# Mutating a two-helix minibinder against RecX

The target is the regulatory protein RecX from Vibrionaceae, and the starting design is a 69-residue minibinder made of two helices joined by a loop. All that is said here about structures and binding comes from computed predictions, with nothing measured.

Target sequence: MPKYNESQIKLRIERVLQRYPTSTSQDVRQRLMLTVKPSYLYSYFVPFYESGRIDDRADIQRAIRAMMKEHLGFSVIAQKLASGRYNFLQVEQALRLLQAEFDHVAQTKRCKVARFGSERPIDEHHQSQVVMYLQKKGHRLTDIWSVLRDERFEF

Starting design: MEFFSSTFLVFLKAFKDELEFLSNLLRIFRRRGGPGSPYIIEFLKEDIKDVRKELRKFLRFFRRRFRRR

The two are predicted to dock like this:
Amino acid sequence: MPKYNESQIKLRIERVLQRYPTSTSQDVRQRLMLTVKPSYLYSYFVPFYESGRIDDRADIQRAIRAMMKEHLGFSVIAQKLASGRYNFLQVEQALRLLQAEFDHVAQTKRCKVARFGSERPIDEHHQSQVVMYLQKKGHRLTDIWSVLRDERFEF
Amino acid sequence: MEFFSSTFLVFLKAFKDELEFLSNLLRIFRRRGGPGSPYIIEFLKEDIKDVRKELRKFLRFFRRRFRRR
């Protein structure tokens, strides 16, 4: 249950940003010392996102780099950023730039090789394990089949 | 009566789960509607289209397999 009404929360955000003009979304949440979940606060952040008062660009790029090293597919990266605690306008711009240069087949192959090695699945059971794992990591089925270089379901 | 292997059911679930995941993600970007959203929305729509195409190929493959039993 919030201790403050909407206007009081927005005033507290304003005061944090006056004292700390280069705050990220995480910085503001921590400085407000609220016990509420970050998603509950999101709507109060929107005016400050639109005005550019909250800058998450460095945090977003750090998250993207980490997820790229984990060999995640574009759709899971997009989901994690969009569901996260970031300035959504900056998330959209980062995803637009990422999508334009994202090599889906290469990322799928990195993910497959890291978990299962370079060899093709030896039977239908192994193939289903590979497909399910790569799908869960956000890779597209078309890219998965391209990496496996098999006619699907032939064993 | 259904004569599907556990592998068939696993792949069918994978197609269903991916379509559901992509649809939910598409809904997120449509709801927020920022300037960059049209690019992401178009990508997701094409991905959904491709998954549906692959599902159709998958179902045709299993229909042929049952005819040969």

On the binder's first helix, V10, F11, A14, F15 and E18 cover a patch formed by target V131, M132, Q135, L141 and W145. Farther along, binder F21, L25 and F29 follow the target helix that runs through S75, A78 and A82. The turn between the binder's helices hydrogen-bonds to target E92, and the second helix travels back past target L95, F74, R140 and T142.

Mutations always refer to the binder. Each design is built on and compared with the baseline, the best design up to that point.

## Design 1: G36->K

Is the binder predicted to attach to the target better after G36->K?

Prediction: Yes, it attaches better, and this becomes the baseline.

G36, at the start of the second helix, offers only a backbone hydrogen bond to target E92. Lysine reaches out to form a salt bridge with target E50 and lies against L89. Binder G34 and S37 lose their hydrogen bonds to E92, while Y39 gains contact with target Q99. The new side chain and the resettled turn may both contribute.

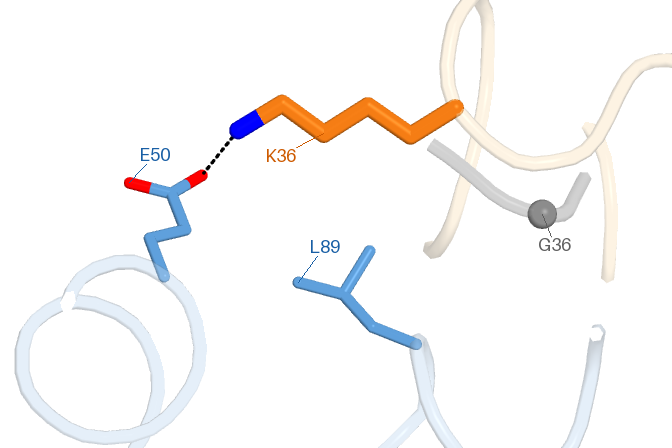
G36->K near target E50 and L89, with the old binder laid onto the new pose, the old residue gray, the new one orange and target residues blue. Each close-up shows one of several predicted models, with close polar atoms joined by dashes; the text follows the consensus of the predictions, so the two can differ.

## Design 2: A14->Y

Is the A14->Y variant expected to be a stronger binder?

Prediction: No, it is a far weaker binder, and the baseline stands.

A14, in the first helix, touches target L141 and makes a backbone hydrogen bond to Q135. With tyrosine there, the binder cannot be placed reliably on the target. The ring is probably too large for a spot where the two proteins come so close.

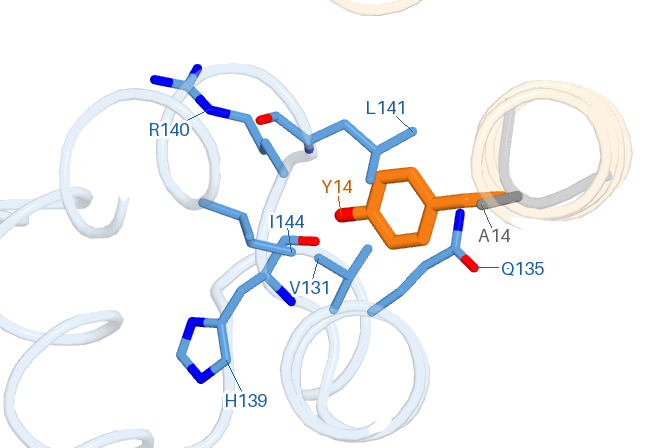
A14->Y laid onto the earlier pose, among target V131, Q135, L141 and I144.

## Design 3: I40->Y + F43->L

Would the modelled binder bind better or worse after I40->Y + F43->L?

Prediction: Much worse, so neither mutation is kept.

In the second helix, I40 rests against target E92 and L95, and F43 against F74 and Q99. The variant yields no dependable pose. Enlarging one side chain while shrinking its neighbor may spoil the fit, but their effects cannot be separated here.

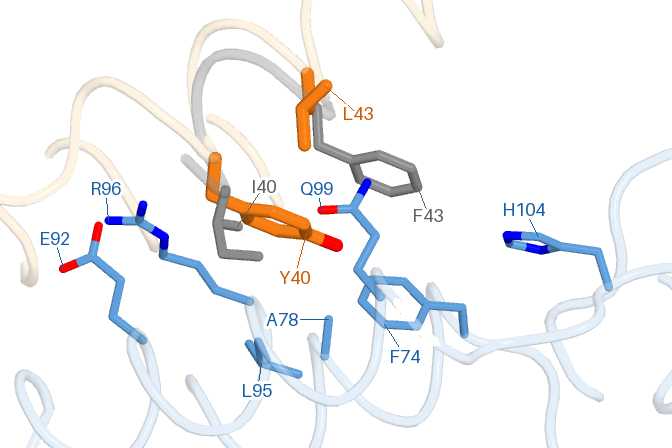
I40->Y + F43->L beside target F74, E92, L95 and Q99.

## Design 4: D47->E

Would you expect D47->E to loosen the binder's hold?

Prediction: No, the hold is about the same, and D47 stays.

Midway along the second helix, D47 only grazes target R140. The longer glutamate forms a salt bridge with it. Such a pair may gain little because both charges are already well served by water.

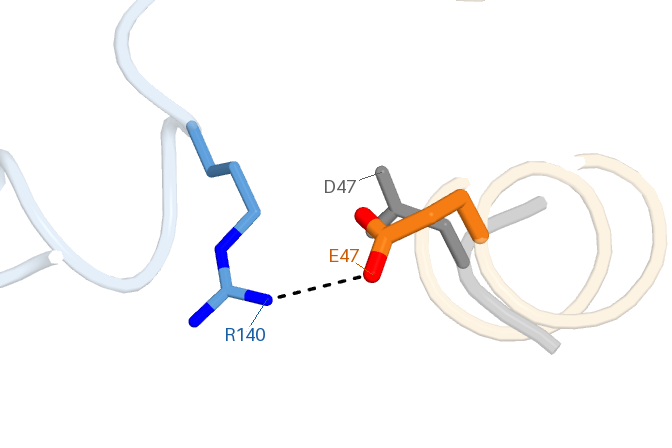
D47->E next to target R140.

## Design 5: E54->L + F61->Y

Does the E54->L + F61->Y variant retain less predicted affinity than the baseline?

Prediction: No, it has more, and both mutations carry forward.

E54, in the second helix, leans on target T142. Leucine keeps that contact and adds L141, a natural partner for a nonpolar side chain. F61 has no consistent partner, and tyrosine only brushes target R152, E154 and F155. The contacts make leucine the likelier contributor, though neither mutation is tested alone.

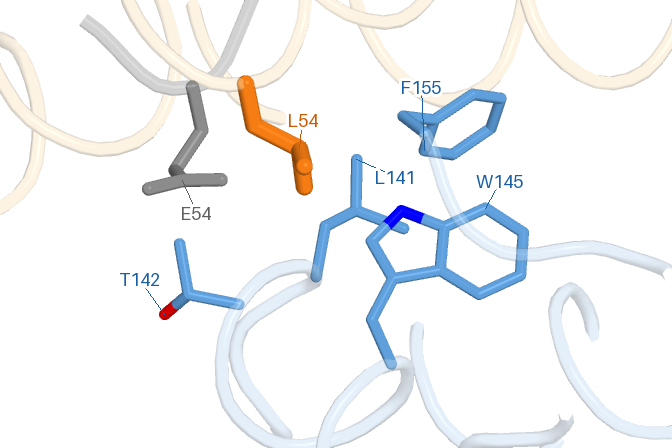
E54->L with target L141, T142, W145 and F155.

## Design 6: K36->F + I40->Y

After K36->F + I40->Y, should the binder attach better in the model?

Prediction: No, about as before, so the baseline is unchanged.

Position 36 trades target E50 and L89 for E92, L95 and R96. Position 40 leaves E92 and L95 to meet target F74 and A78 and hydrogen-bond to S75. Meanwhile binder L25, Y39 and F43 each lose a contact, so gains and losses may cancel. Tyrosine can evidently fit at 40, which casts suspicion on F43->L in design 3 without isolating it.

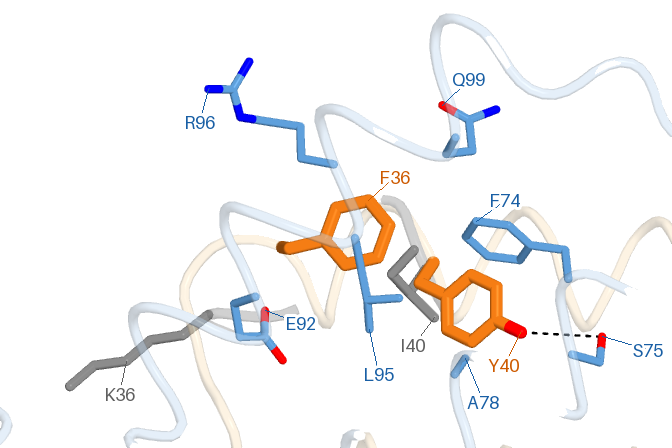
K36->F + I40->Y near target F74, S75, E92 and L95, with the old binder laid onto the new pose.

## Design 7: E18->V + L22->I

Is E18->V + L22->I predicted to make a stronger binder?

Prediction: No, a weaker one, and the pair is dropped.

From the first helix, E18 hydrogen-bonds to target Q135 and to the backbone of L141. Valine still touches both residues, but its side chain can make neither bond. Position 22 loses only a faint contact with target S75. The missing hydrogen bonds are a plausible cause, although the two mutations come together.

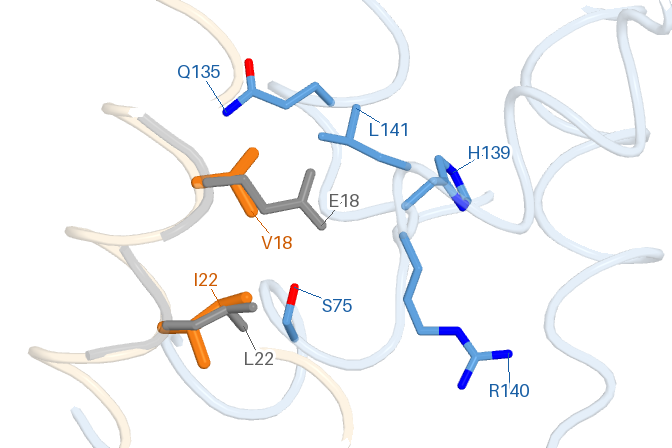
E18->V + L22->I with target S75, Q135, R140 and L141.

## Design 8: L22->T

Should binding be computed as better or worse after L22->T?

Prediction: Neither, it should be similar, and L22 remains.

Threonine gives up leucine's glancing contact with target S75, and binder D47 settles against target R140. Position 22 seems to matter little, which points further toward E18->V as the costly mutation in design 7.

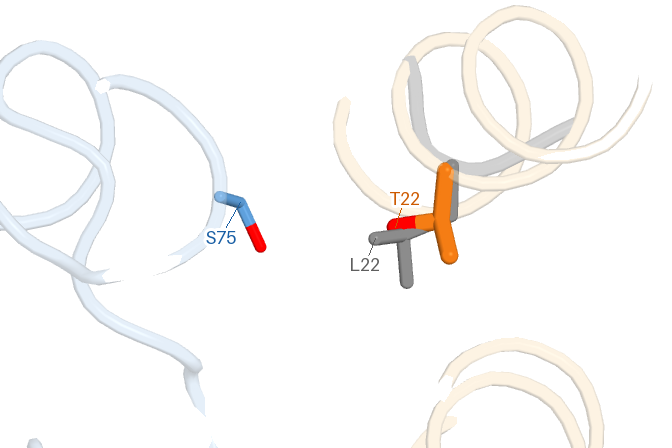
L22->T near target S75.

## Design 9: F4->Y

Would you expect F4->Y to loosen the hold on the target?

Prediction: No, the hold is essentially unchanged, and the baseline keeps F4.

Near the binder's N-terminus, F4 just skims target E124. Tyrosine makes no lasting contact, so its added hydroxyl appears to have nothing to work with.

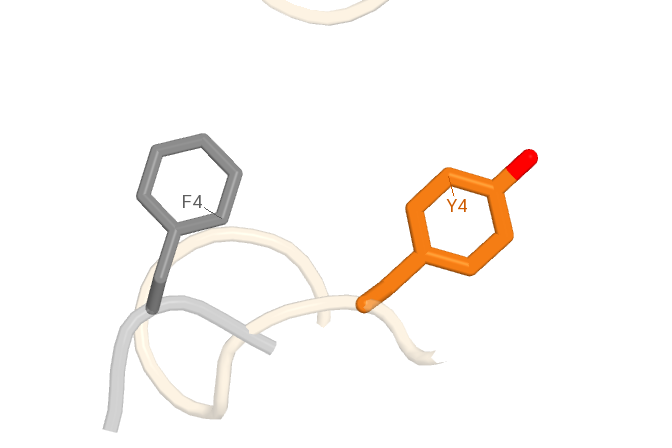
F4->Y with the old binder laid onto the new pose and no target residue close enough to draw.

## Design 10: F11->L + L25->F

Is the F11->L + L25->F variant predicted to retain less affinity than the baseline?

Prediction: Yes, far less, and it is set aside.

Both positions are on the first helix, where F11 lies against target V131 and W145, and L25 against S75, A78 and Q79. No trustworthy complex emerges for the variant. Leucine may underfill the first site, phenylalanine may crowd the second, or both.

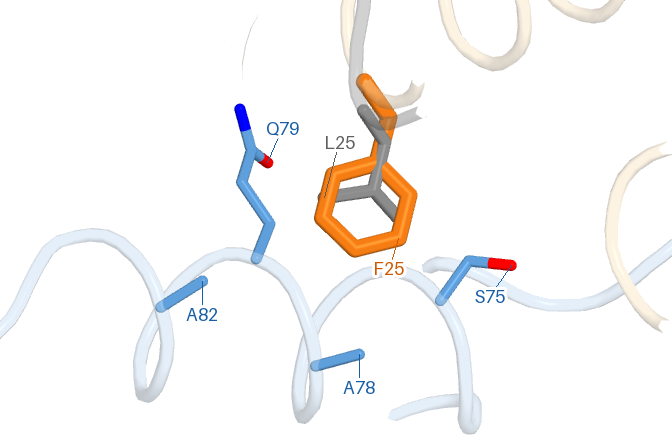
L25->F facing target S75, A78, Q79 and A82.

## Design 11: F15->Y + F29->M

Does the binder attach better in the model after F15->Y + F29->M?

Prediction: No, it attaches much less well, so both phenylalanines stay.

On the first helix, F15 touches target L141, while F29 nestles among A78, A82, F88 and L95. The variant's position on the target is uncertain. A hydroxyl in nonpolar surroundings could be costly, as could replacing a broad ring with a flexible chain, and either may be responsible.

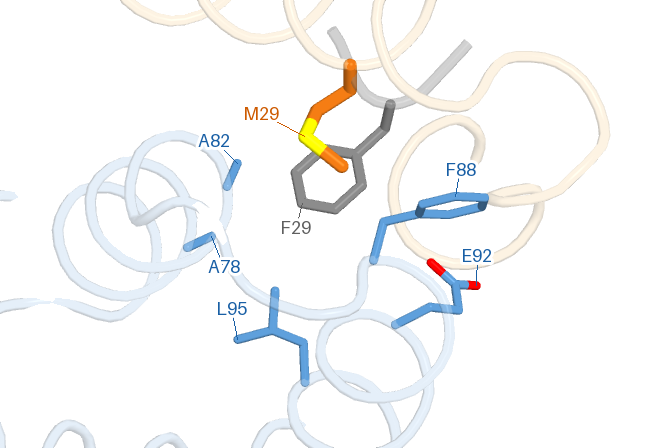
F29->M among target A78, A82, F88 and L95.

## Design 12: R65->L

Is the R65->L variant expected to be a stronger binder?

Prediction: No, it binds about as well, and R65 is retained.

Near the end of the second helix, neither arginine nor leucine keeps in touch with the target. A hydrophobic side chain presumably adds little without a surface to cover.

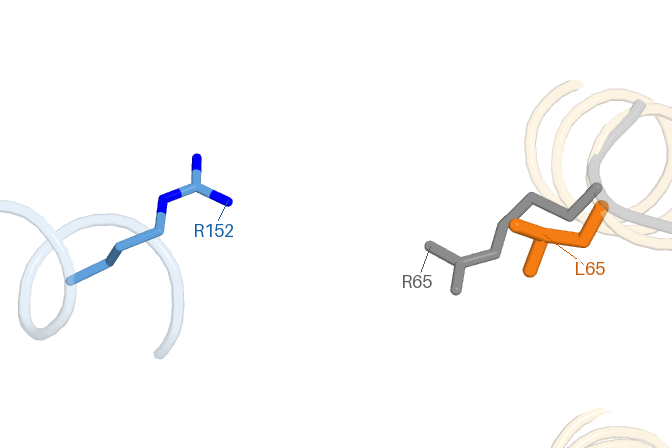
R65->L near target R152.

## Design 13: A14->V

Would the modelled binder bind better or worse after A14->V?

Prediction: Better, and valine joins the baseline.

Alanine contacts target Q135 and L141, and valine extends this to V131 and M132. Binder V51 also comes to rest on L141. Together with design 2, this suggests a small nonpolar hollow that valine fills and tyrosine overflows. The predicted gain comes even though binder K36 loses its salt bridge to target E50 and binder E18 its bond to the L141 backbone, so neither seems indispensable.

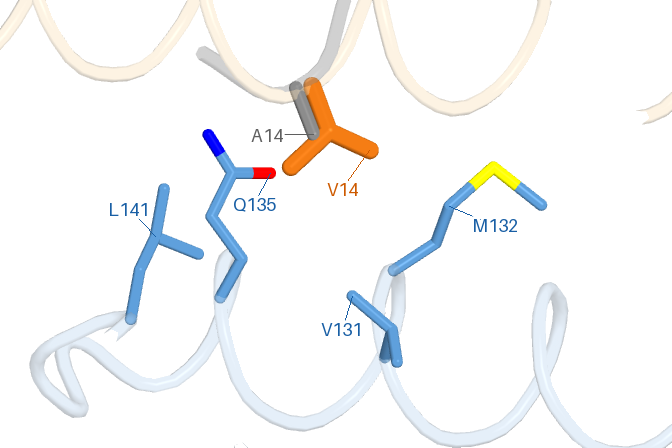
A14->V among target V131, M132, Q135 and L141.

## Design 14: F21->R + F62->Y

Would you expect F21->R + F62->Y to loosen the binder's hold?

Prediction: No, it tightens it, and both mutations enter the baseline.

F21, in the first helix, lies across target S75, V76 and Q79, a largely polar surface. Arginine keeps Q79 and hydrogen-bonds to S75 and the backbone of Q135, linking two target helices. On the binder's second helix, F62 has no regular partner, whereas tyrosine hydrogen-bonds to target E124. Binder G34 also regains its bond to target E92. Both new side chains suit their polar partners, so neither can take sole credit.

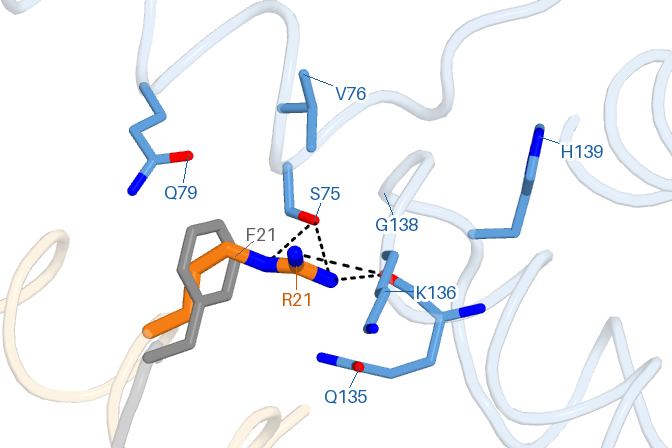
F21->R with target S75, V76, Q79 and Q135.

## Design 15: V14->A + K36->R

Does the V14->A + K36->R variant retain less computed affinity than the baseline?

Prediction: Yes, much less, and the baseline stands.

Alanine only just reaches target V131, M132, Q135 and L141, which valine contacts fully. K36 now lies along target E92, Q93 and R96, but arginine merely grazes E50, L89 and E92, and binder G34 loses its bond to E92. Emptying the hollow at 14 probably hurts, given design 13, though the disturbed turn may share the blame.

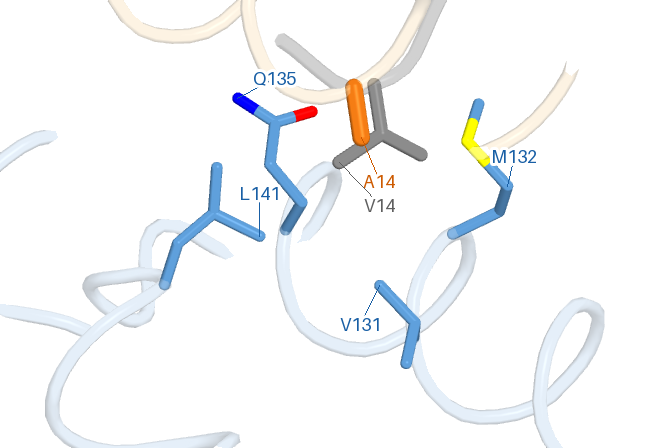
V14->A beside target V131, M132, Q135 and L141.

## Design 16: L25->Q

Is the binder predicted to attach better after L25->Q?

Prediction: No, it attaches far less well, and leucine stays.

L25 sits against target S75, A78 and Q79, and with glutamine no reliable arrangement is found. The two side chains are similar in size, so burying a polar amide is the likely problem.

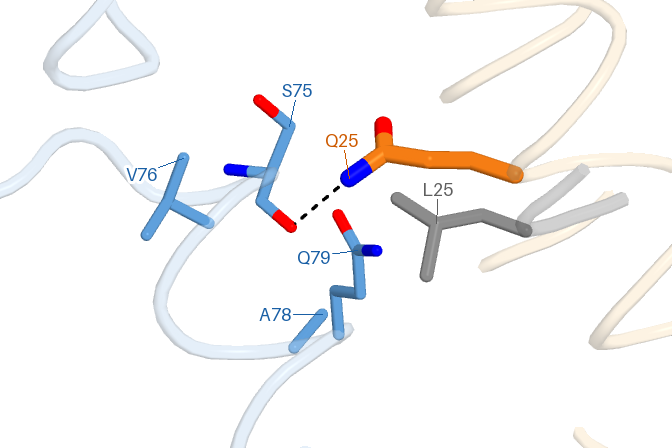
L25->Q facing target S75, V76, A78 and Q79.

## Design 17: K36->R + L44->F

Is K36->R + L44->F expected to give a stronger binder?

Prediction: No, it binds about as well, and neither mutation is kept.

Arginine hydrogen-bonds to target Q93 and, through its backbone, to E92, but like lysine it sits near the positive charge of R96. In the second helix, L44 has no stable partner, while phenylalanine reaches target F74, S75 and A78. These added contacts do not explain the flat outcome. Arginine's being tolerated here does strengthen the case against V14->A in design 15.

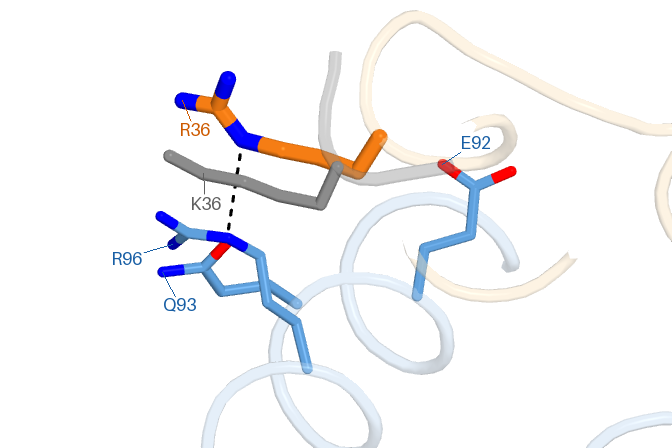
K36->R with target E92, Q93 and R96.

## The final design

The best overall is design 14, which carries A14->V + F21->R + G36->K + E54->L + F61->Y + F62->Y. It is predicted to bind far better than the starting design, with a confidently modelled interface.

Final sequence: MEFFSSTFLVFLKVFKDELERLSNLLRIFRRRGGPKSPYIIEFLKEDIKDVRKLLRKFLRYYRRRFRRR

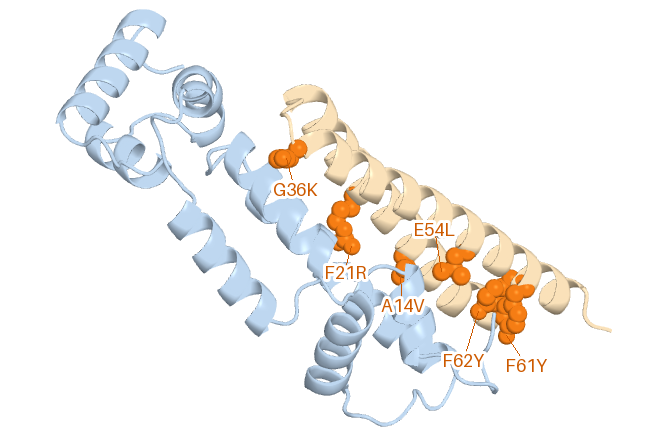
The whole final complex, with the target pale blue, the binder pale orange and the side chains that differ from the start as orange spheres.

## What does RecX want from a binder?

The predictions favor nonpolar side chains of well-matched size at the center of the interface. The clearest cases are valine at binder position 14, against target V131, M132 and L141, and leucine at 25, against A78. They also favor keeping binder F11, F15, F29 and F43 and placing leucine at 54 beside target L141, although that evidence comes from paired mutations.

Polar parts of the target appear to suit hydrogen-bonding partners: binder E18 for Q135, R21 for S75 and the Q135 backbone, and Y62 for E124. At binder position 36, near target E92, lysine is favored over glycine, though its partners shift between designs.

The predictions argue against a bulky ring at 14 or a return to alanine there, a polar side chain at 25, and probably the loss of E18's hydrogen bonding. The substitutions tried at peripheral positions 4, 22 and 65 offer no expected gain, and neither does the added salt bridge at 47.